Antibody Fv variants against a putative ribbon-helix-helix protein

Target, a putative DNA-binding ribbon-helix-helix protein from Alphaproteobacteria (possibly one domain of it): MIRKHSVSLHGHRTSFSLEDAFYDELKSLAERNGKTLAQQIRIIDDTRRPEVNLSSAIRLAVLANMKDRLSQQGVA

Starting antibody Fv: VH: EVQLVQSGAEVKKPGSSVKVSCKASGVTFTFDYMHWVRQAPGQGLEWIGEIDPENGKTNYNQKFKDRATLTVDKSTSTAYMELSSLRSEDTAVYYCARAKLLFTFGYLLDIWGQGTLVTVSS VL: DIQMTQSPSSVSASVGDRVTITCKASQGIKKALAWYQQKPGKSPKLLIYAGNMLHSGVPSRFSDSGSGTDFTLTISSLQPEDFATYFCQQSYIRPQTFGGGTKVEIK

This is the structural model for those sequences.
Amino acid sequence: MIRKHSVSLHGHRTSFSLEDAFYDELKSLAERNGKTLAQQIRIIDDTRRPEVNLSSAIRLAVLANMKDRLSQQGVA
Amino acid sequence: EVQLVQSGAEVKKPGSSVKVSCKASGVTFTFDYMHWVRQAPGQGLEWIGEIDPENGKTNYNQKFKDRATLTVDKSTSTAYMELSSLRSEDTAVYYCARAKLLFTFGYLLDIWGQGTLVTVSS
Amino acid sequence: DIQMTQSPSSVSASVGDRVTITCKASQGIKKALAWYQQKPGKSPKLLIYAGNMLHSGVPSRFSDSGSGTDFTLTISSLQPEDFATYFCQQSYIRPQTFGGGTKVEIK
Repeated sequence: MIRKHSVSLHGHRTSFSLEDAFYDELKSLAERNGKTLAQQIRIIDDTRRPEVNLSSAIRLAVLANMKDRLSQQGVA
Repeated sequence: EVQLVQSGAEVKKPGSSVKVSCKASGVTFTFDYMHWVRQAPGQGLEWIGEIDPENGKTNYNQKFKDRATLTVDKSTSTAYMELSSLRSEDTAVYYCARAKLLFTFGYLLDIWGQGTLVTVSS
Repeated sequence: DIQMTQSPSSVSASVGDRVTITCKASQGIKKALAWYQQKPGKSPKLLIYAGNMLHSGVPSRFSDSGSGTDFTLTISSLQPEDFATYFCQQSYIRPQTFGGGTKVEIK
């Protein structure tokens, strides 16, 4: 299920749409980095390329985290 | 342990080409972009381009688009950078480096090869 | 292309000094900036990125600040191992570009 979420980034309300499975993995990414969910989203928003909207940037960050975890298990 | 091991130093004449290799180990080769960056002696860093090892898609710095060719060999986990029509100003150390995508959508270069000195002289 | 103007080009400092290096982008890059350390004959090493995200093993005396166009790397108390050249890099728009470098030398 895709859901709309709202978050405050640098004093501005921002919304993004995300499938439940990606949202759960975003929470896991934040925990792995020692960040709150809002802090993790802020980092993603502050560093994403201009052509990548926030929802897409979050999905790509989740994908990158999953790839990193697979590499750390020593299996290609 | 993740390592990028590059081919050895080369001396080339103007007008020739050079092909530098970069072998990755301890990492899933296709999971991250491979970048190429050069540094002329005593100078700053200059990005040449990137290649996605999964599908071979490249993005080049426009300055090098006509002379640089990036390729990969997935079976050997090796990336290659070829630079043609060499000039004396191409004398530099050429680095391969991996992008880190963990929590930013950017090109953080956290793993670097040892560098390959290419000298172009008559 | 986004030009990264780094200053100073060199700084002479003593152990224990606070060192500040600046990097200015020709257009806004939010916080898509990284700092690298390079010692002679060695590859660059990633230090800090995305507004105080320290790379693994980097001492807490390194910090960065800034957003948009103006960025600062600070070494709060210079140590002997910190004498090196430092580069900023933007990763916001291709081609990613680097500052010209700042050589930190022992006084």

The site was a largely helical surface of the target, together with the loop around Arg48, Arg49 and Pro50. Antibody residues are prefixed H: (heavy chain) or L: (light chain), target residues have no prefix, and numbering is sequential along each chain. All structures and changes in binding came from computation on predicted complexes, and none was measured.

In the starting design, CDR-L1 lay against Asp45, Asp46 and Thr47, and CDR-L3 covered the loop that follows them. CDR-H3 reached Leu29, Asn33, Thr47, Arg49, Val52 and Leu60, while CDR-H1 met the target's C-terminal end at Lys67, Leu70 and Ala76. Each variant was made from the running best, initially this design, and compared with it.

H:F105Q made the modelled interaction stronger. In CDR-H3, H:Phe105 had rested against Arg49, Val52 and Leu60, and glutamine kept Val52 and Leu60 while giving up Arg49. A slimmer, polar side chain may have suited the edge of this charged loop better than an aromatic ring, although no new contact accounted for the gain. The variant became the running best.

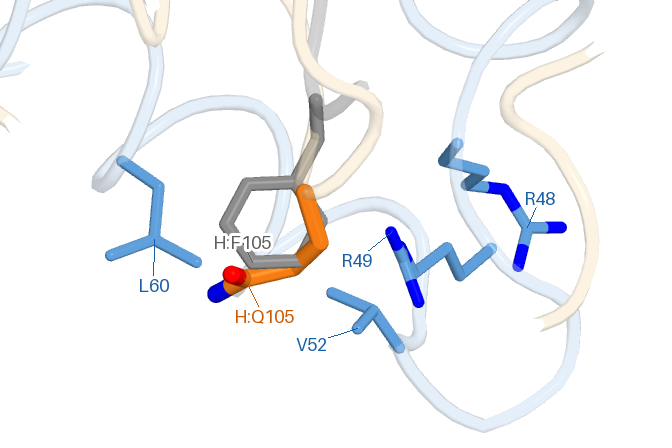
H:F105Q with the old side chain in gray, the new one in orange, and target residues Arg48, Arg49, Val52 and Leu60 in blue. Dashes in these pictures mark polar contacts in a single prediction; the description keeps to bonds found in a majority of the models.

H:L102M left computed binding about level. This CDR-H3 leucine had only grazed Ala61 and Ala64. Methionine grazed Ala64 alone, and neighbouring H:Leu101 lost its packing on that residue. Exchanging similarly sized hydrophobic side chains apparently mattered little at so loose a contact, and the mutation was not kept.

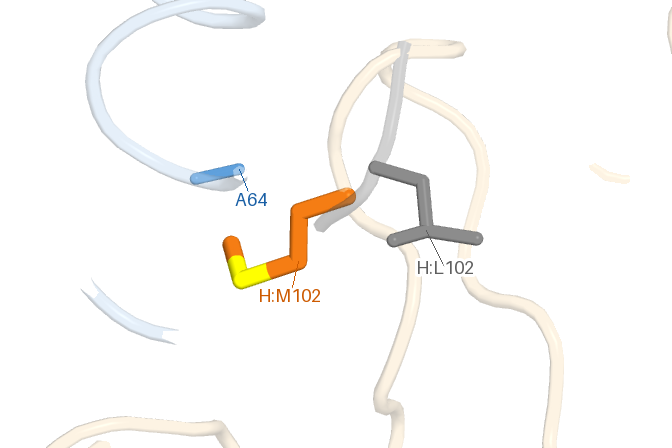
H:L102M beside target Ala64.

With L:Q96N, the modelled interaction was essentially unchanged. The CDR-L3 glutamine had made marginal contact with Arg49, whereas the shorter asparagine formed a hydrogen bond to it. Such a bond may only repay the cost of taking both polar groups away from water. The running best retained L:Gln96.

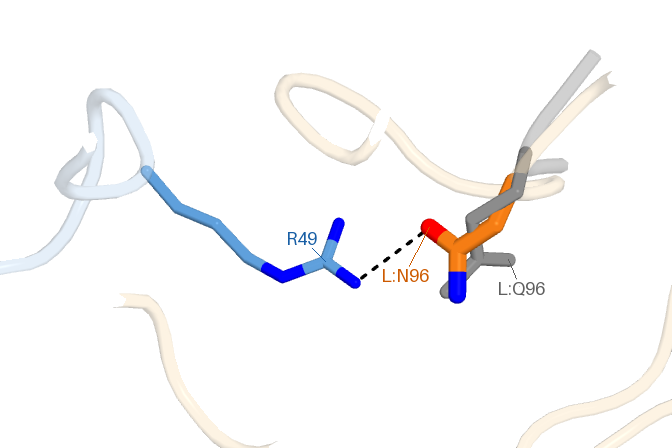
L:Q96N shown with target Arg49.

L:A50V was predicted to impair binding. In CDR-L2, alanine had just brushed Ile43 and Thr47, and valine packed against both. However, L:Ala32 came off Thr47, L:Met53 off Lys35 and H:Phe103 off Asn33. The branched side chain probably won its own contacts by displacing others, and it was dropped.

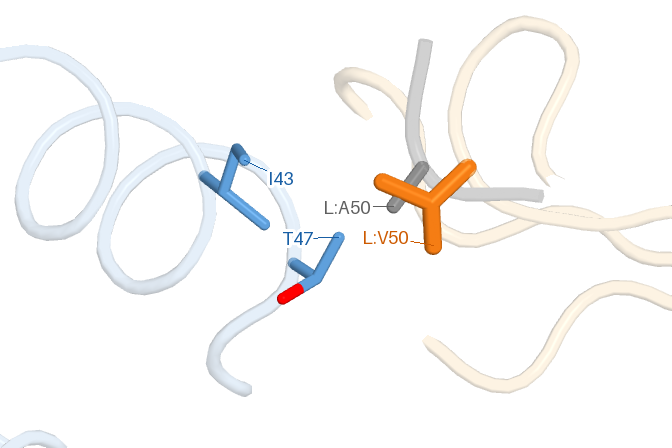
L:A50V next to target Ile43 and Thr47.

Computed binding fell steeply with L:S91E + L:Y92G. In CDR-L3, L:Tyr92 had lain across Arg48, Arg49 and Pro50, while L:Ser91 had scarcely reached Arg49. The variant could not be placed reliably on the target, so its contacts were unknown. Losing the broad aromatic surface to a flexible glycine was a plausible cause, but the effect of the glutamate could not be separated from it. Neither mutation was kept.

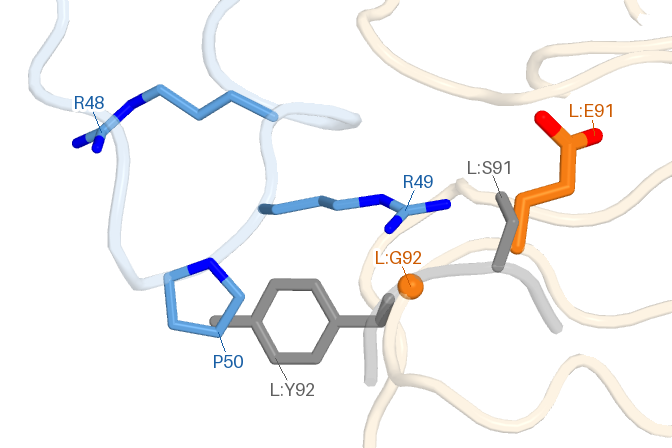
L:S91E + L:Y92G with target Arg48, Arg49 and Pro50.

L:S91Y made little difference to predicted binding. Where serine had skimmed Arg49, the much larger tyrosine still only skimmed Thr47 and Arg49, and elsewhere H:Leu102 picked up a contact with Asp68. The position seemed to have room for a ring but little for it to grip, so serine stayed.

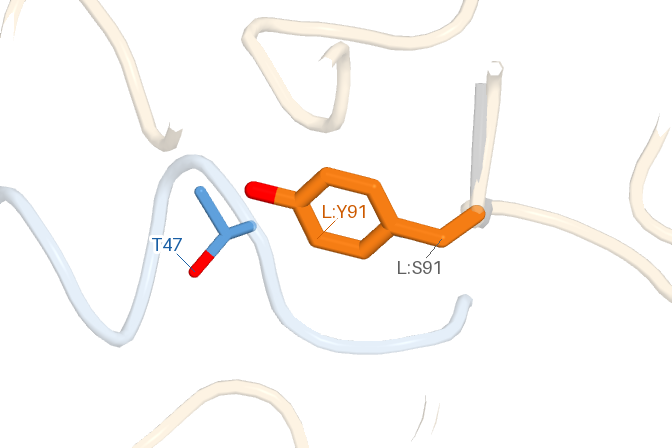
L:S91Y near target Thr47.

H:T28I raised computed binding. In the running best, this CDR-H1 threonine had only a glancing contact with Ser71, as did the isoleucine that replaced it, and H:Thr104 lost its packing on Thr47 in the variant. Isoleucine preserves the branched shape of threonine while being more hydrophobic, but the contacts did not explain the improvement. The mutation joined H:F105Q in the running best.

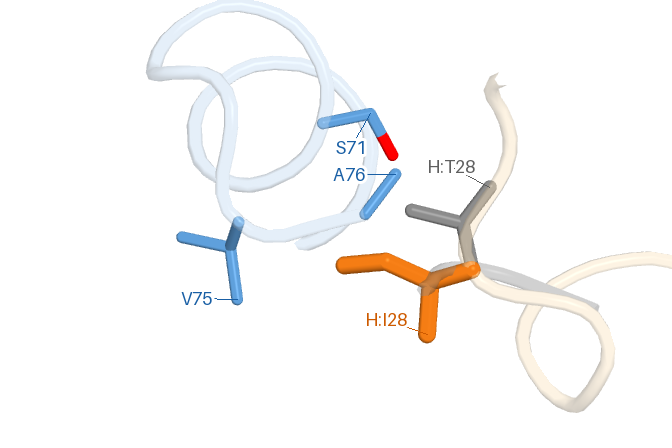
H:T28I with target Ser71, Val75 and Ala76.

The modelled interaction got weaker with H:F103Y. At this stage H:Phe103, in CDR-H3, sat against Gln40 and Ile43, whereas tyrosine held no consistent contact with the target. The two differ only by a hydroxyl, which may have found neither space nor a hydrogen-bond partner against the helix. Phenylalanine was retained.

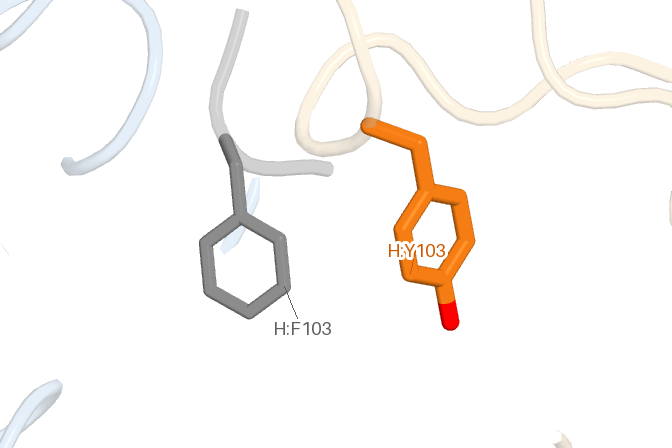
H:F103Y, with the previous binder superimposed on the new pose.

H:F31P was predicted to impair binding severely. The CDR-H1 phenylalanine had packed against both Lys67 and Leu70, and proline reached only Lys67. The large ring probably served to span the aliphatic part of the lysine and the leucine a helical turn away. Proline may also have constrained the loop backbone, and it was not carried forward.

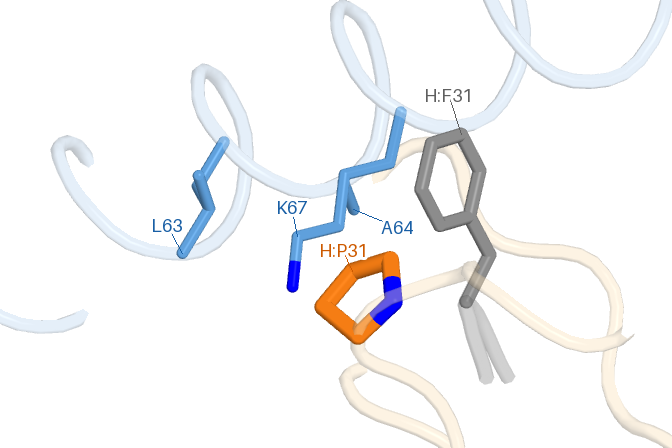
H:F31P with target Leu63, Ala64 and Lys67, the previous binder overlaid on the new pose.

H:F31M also sent computed binding far down. Methionine packed against Lys67 and made a backbone hydrogen bond to it, but Leu70 was again lost, and H:Phe103 came away from Gln40. Since a flexible hydrophobic residue also fared badly, the missing ring and its Leu70 contact were a likelier shared cause than proline's rigidity. H:Phe31 remained in the running best.

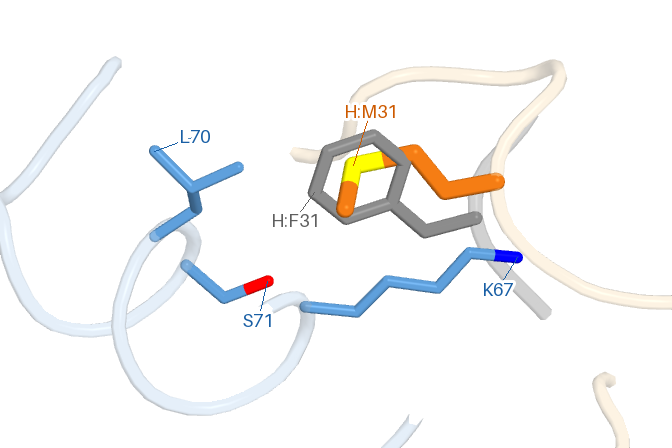
H:F31M alongside target Lys67, Leu70 and Ser71.

H:T104K weakened the modelled interaction. The CDR-H3 threonine had lightly touched Thr47, and lysine found no stable partner. H:Phe103 gained Ala61 and H:Gln105 gained Arg48, but H:Tyr107 lost Arg49. A long, positive side chain may have been a poor match so near the target's Arg48 and Arg49. The mutation was set aside.

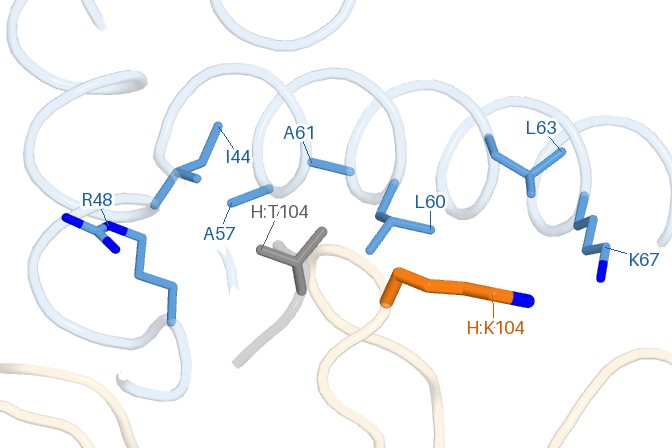
H:T104K among target Ile44, Arg48, Ala57, Leu60, Ala61, Leu63 and Lys67.

For L:K31H + L:A50V, computed binding dropped sharply. In CDR-L1, L:Lys31 had packed against Asp46 and shared a backbone-to-backbone hydrogen bond with it, while L:Ala50 had sat at the fringe of Ile43 and Thr47. No dependable pose emerged for the variant. Valine had already been unfavourable alone in an earlier background, and histidine may have added to the harm, but it was not tested separately. Both were discarded.

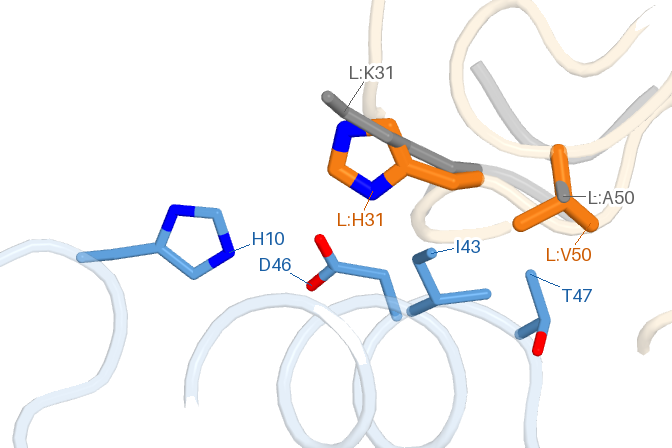
L:K31H + L:A50V laid onto the earlier design's pose, with target His10, Ile43, Asp46 and Thr47.

L:A32V made the modelled interaction much weaker. This CDR-L1 alanine had rested directly on Thr47, and with valine the complex was too uncertain for contacts to be read. As at L:Ala50, the likely problem was too little room for a branched side chain facing Thr47. Alanine was kept.

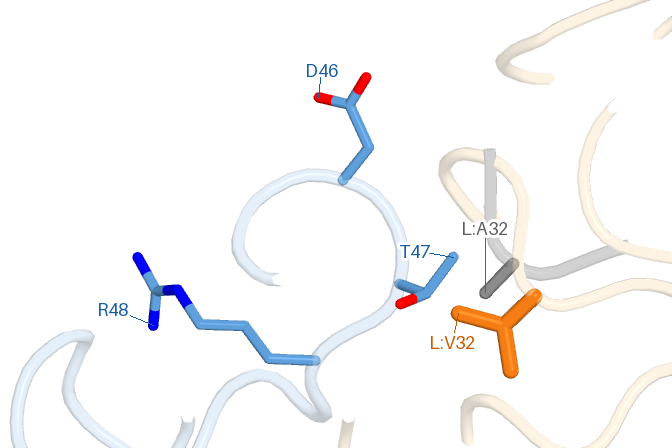
L:A32V with target Asp46, Thr47 and Arg48.

Computed binding held roughly steady with H:T104M. Methionine turned the threonine's faint contact with Thr47 into proper packing, while H:Phe103 lost Gln40, and the two changes may have offset each other. Length alone was evidently tolerated here, which pointed to charge as the trouble with lysine. The running best did not change.

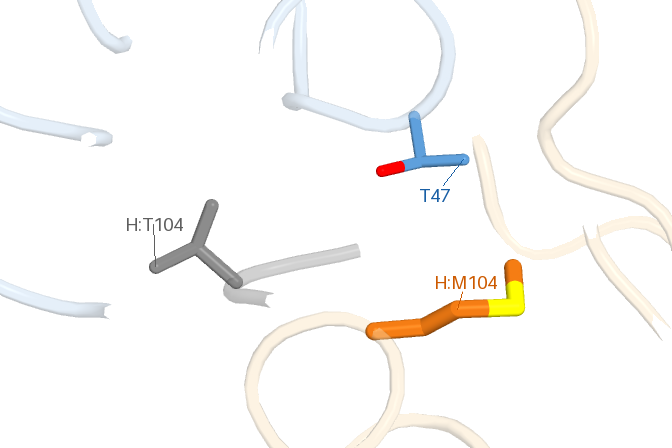
H:T104M and target Thr47, with the previous binder superimposed on the new pose.

L:I93A lowered computed binding. The CDR-L3 isoleucine had packed against Pro50, but alanine made no lasting target contact, and H:Phe103 also lost Gln40. A methyl group was probably too short to cover the nonpolar proline ring, and isoleucine stayed.

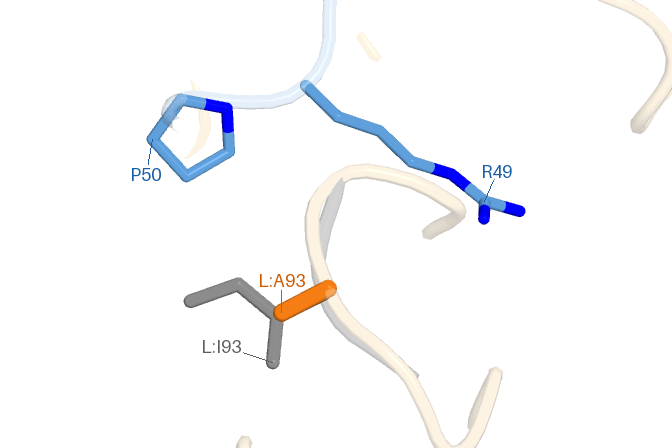
L:I93A beside target Arg49 and Pro50.

H:G106L + L:R94D was predicted to improve binding. In CDR-L3, L:Arg94 had lain against Arg49, bringing like charges together, and aspartate replaced that arrangement with a salt bridge. In CDR-H3, H:Gly106 had lacked any regular contact, whereas leucine packed against Thr47. Nearby, H:Phe103 traded its packing on Gln40 and Ile43 for packing on Arg32 and a backbone hydrogen bond to Gln40, H:Thr104 gained Ile43, and L:Ala32 lost Thr47. Both the charge reversal and the added nonpolar surface could have helped, but neither was isolated. The pair entered the running best.

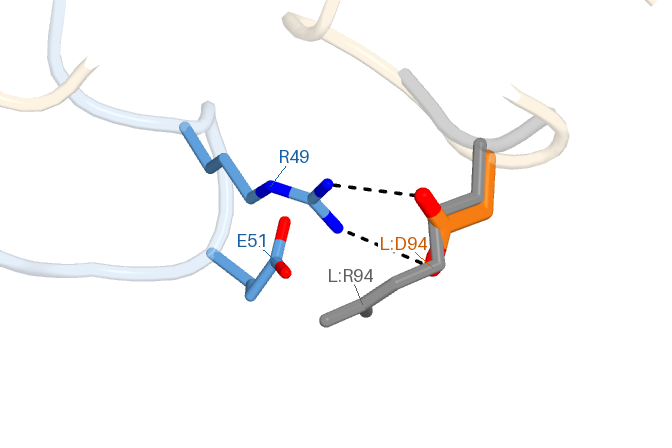
L:R94D with target Arg49 and Glu51.

H:T104N caused a large fall in computed binding. Threonine now packed against Ile43 and Thr47, whereas asparagine lay against Leu60 and Ala64 instead. H:Phe103 left Arg32 and gained Ile43, Ile44 and Ala61, H:Leu101 lost Ala64, and H:Phe31 lost its backbone hydrogen bond to Lys67. Taken with the lysine and methionine variants, this suggested that the position needed an uncharged side chain with some nonpolar surface to stay by Thr47. The mutation was rejected.

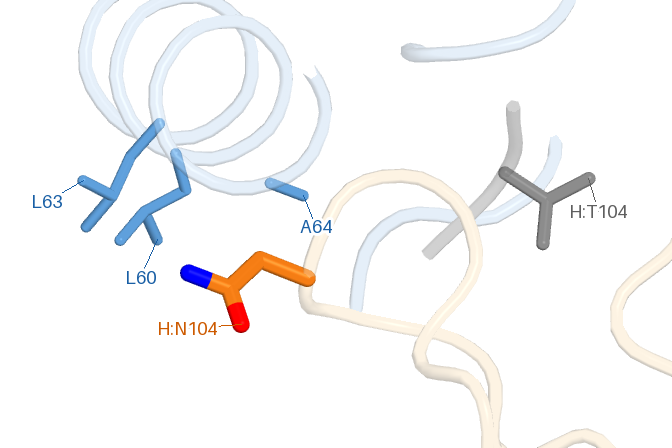
H:T104N with target Leu60, Leu63 and Ala64, the previous binder overlaid on the new pose.

The best design overall carried H:T28I + H:F105Q + H:G106L + L:R94D. Its modelled interaction was far stronger than that of the start, and its interface was predicted with confidence.

Final Fv: VH: EVQLVQSGAEVKKPGSSVKVSCKASGVIFTFDYMHWVRQAPGQGLEWIGEIDPENGKTNYNQKFKDRATLTVDKSTSTAYMELSSLRSEDTAVYYCARAKLLFTQLYLLDIWGQGTLVTVSS VL: DIQMTQSPSSVSASVGDRVTITCKASQGIKKALAWYQQKPGKSPKLLIYAGNMLHSGVPSRFSDSGSGTDFTLTISSLQPEDFATYFCQQSYIDPQTFGGGTKVEIK

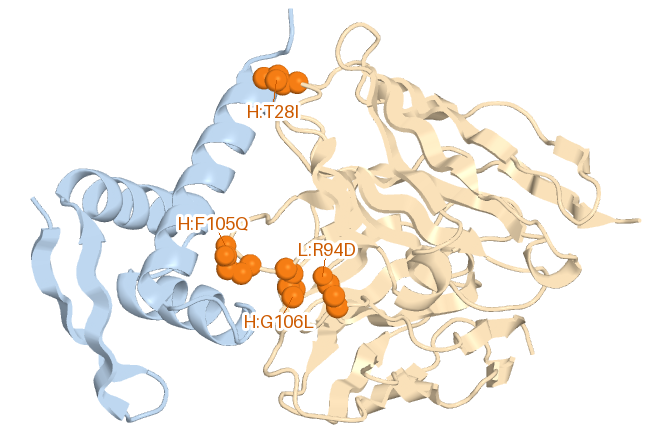
The whole final complex, with the target in pale blue, the binder in pale orange and the side chains that differ from the start as orange spheres.

At the target's Arg48 to Pro50 loop, the predictions favoured nonpolar cover together with a complementary charge. The best design had aromatic rings at L:Tyr92 and H:Tyr107, a sizeable aliphatic side chain at L:Ile93 for Pro50, and an acid at L:Asp94 facing Arg49. Around Ile43 and Thr47, it used uncharged CDR-H3 residues: H:Thr104, H:Leu106 and H:Gln105, the last preferred to phenylalanine. L:Lys30 and L:Lys31 held the adjacent Asp45 and Asp46.

On the remaining helical surface, the predictions favoured phenylalanine at both H:Phe31, across Lys67 and Leu70, and H:Phe103, against Leu29, Arg32 and Asn33. These were accompanied by H:Leu101 on Ala64 and a salt bridge from H:Lys100 to Asp68, and isoleucine was preferred at the peripheral H:Ile28 for no evident structural reason. The changes to avoid, by these predictions, were removing the H:Phe31 ring, adding a hydroxyl to H:Phe103, replacing H:Thr104 with lysine or asparagine, trimming the CDR-L3 side chains over Pro50, and enlarging L:Ala32 or L:Ala50 to valine.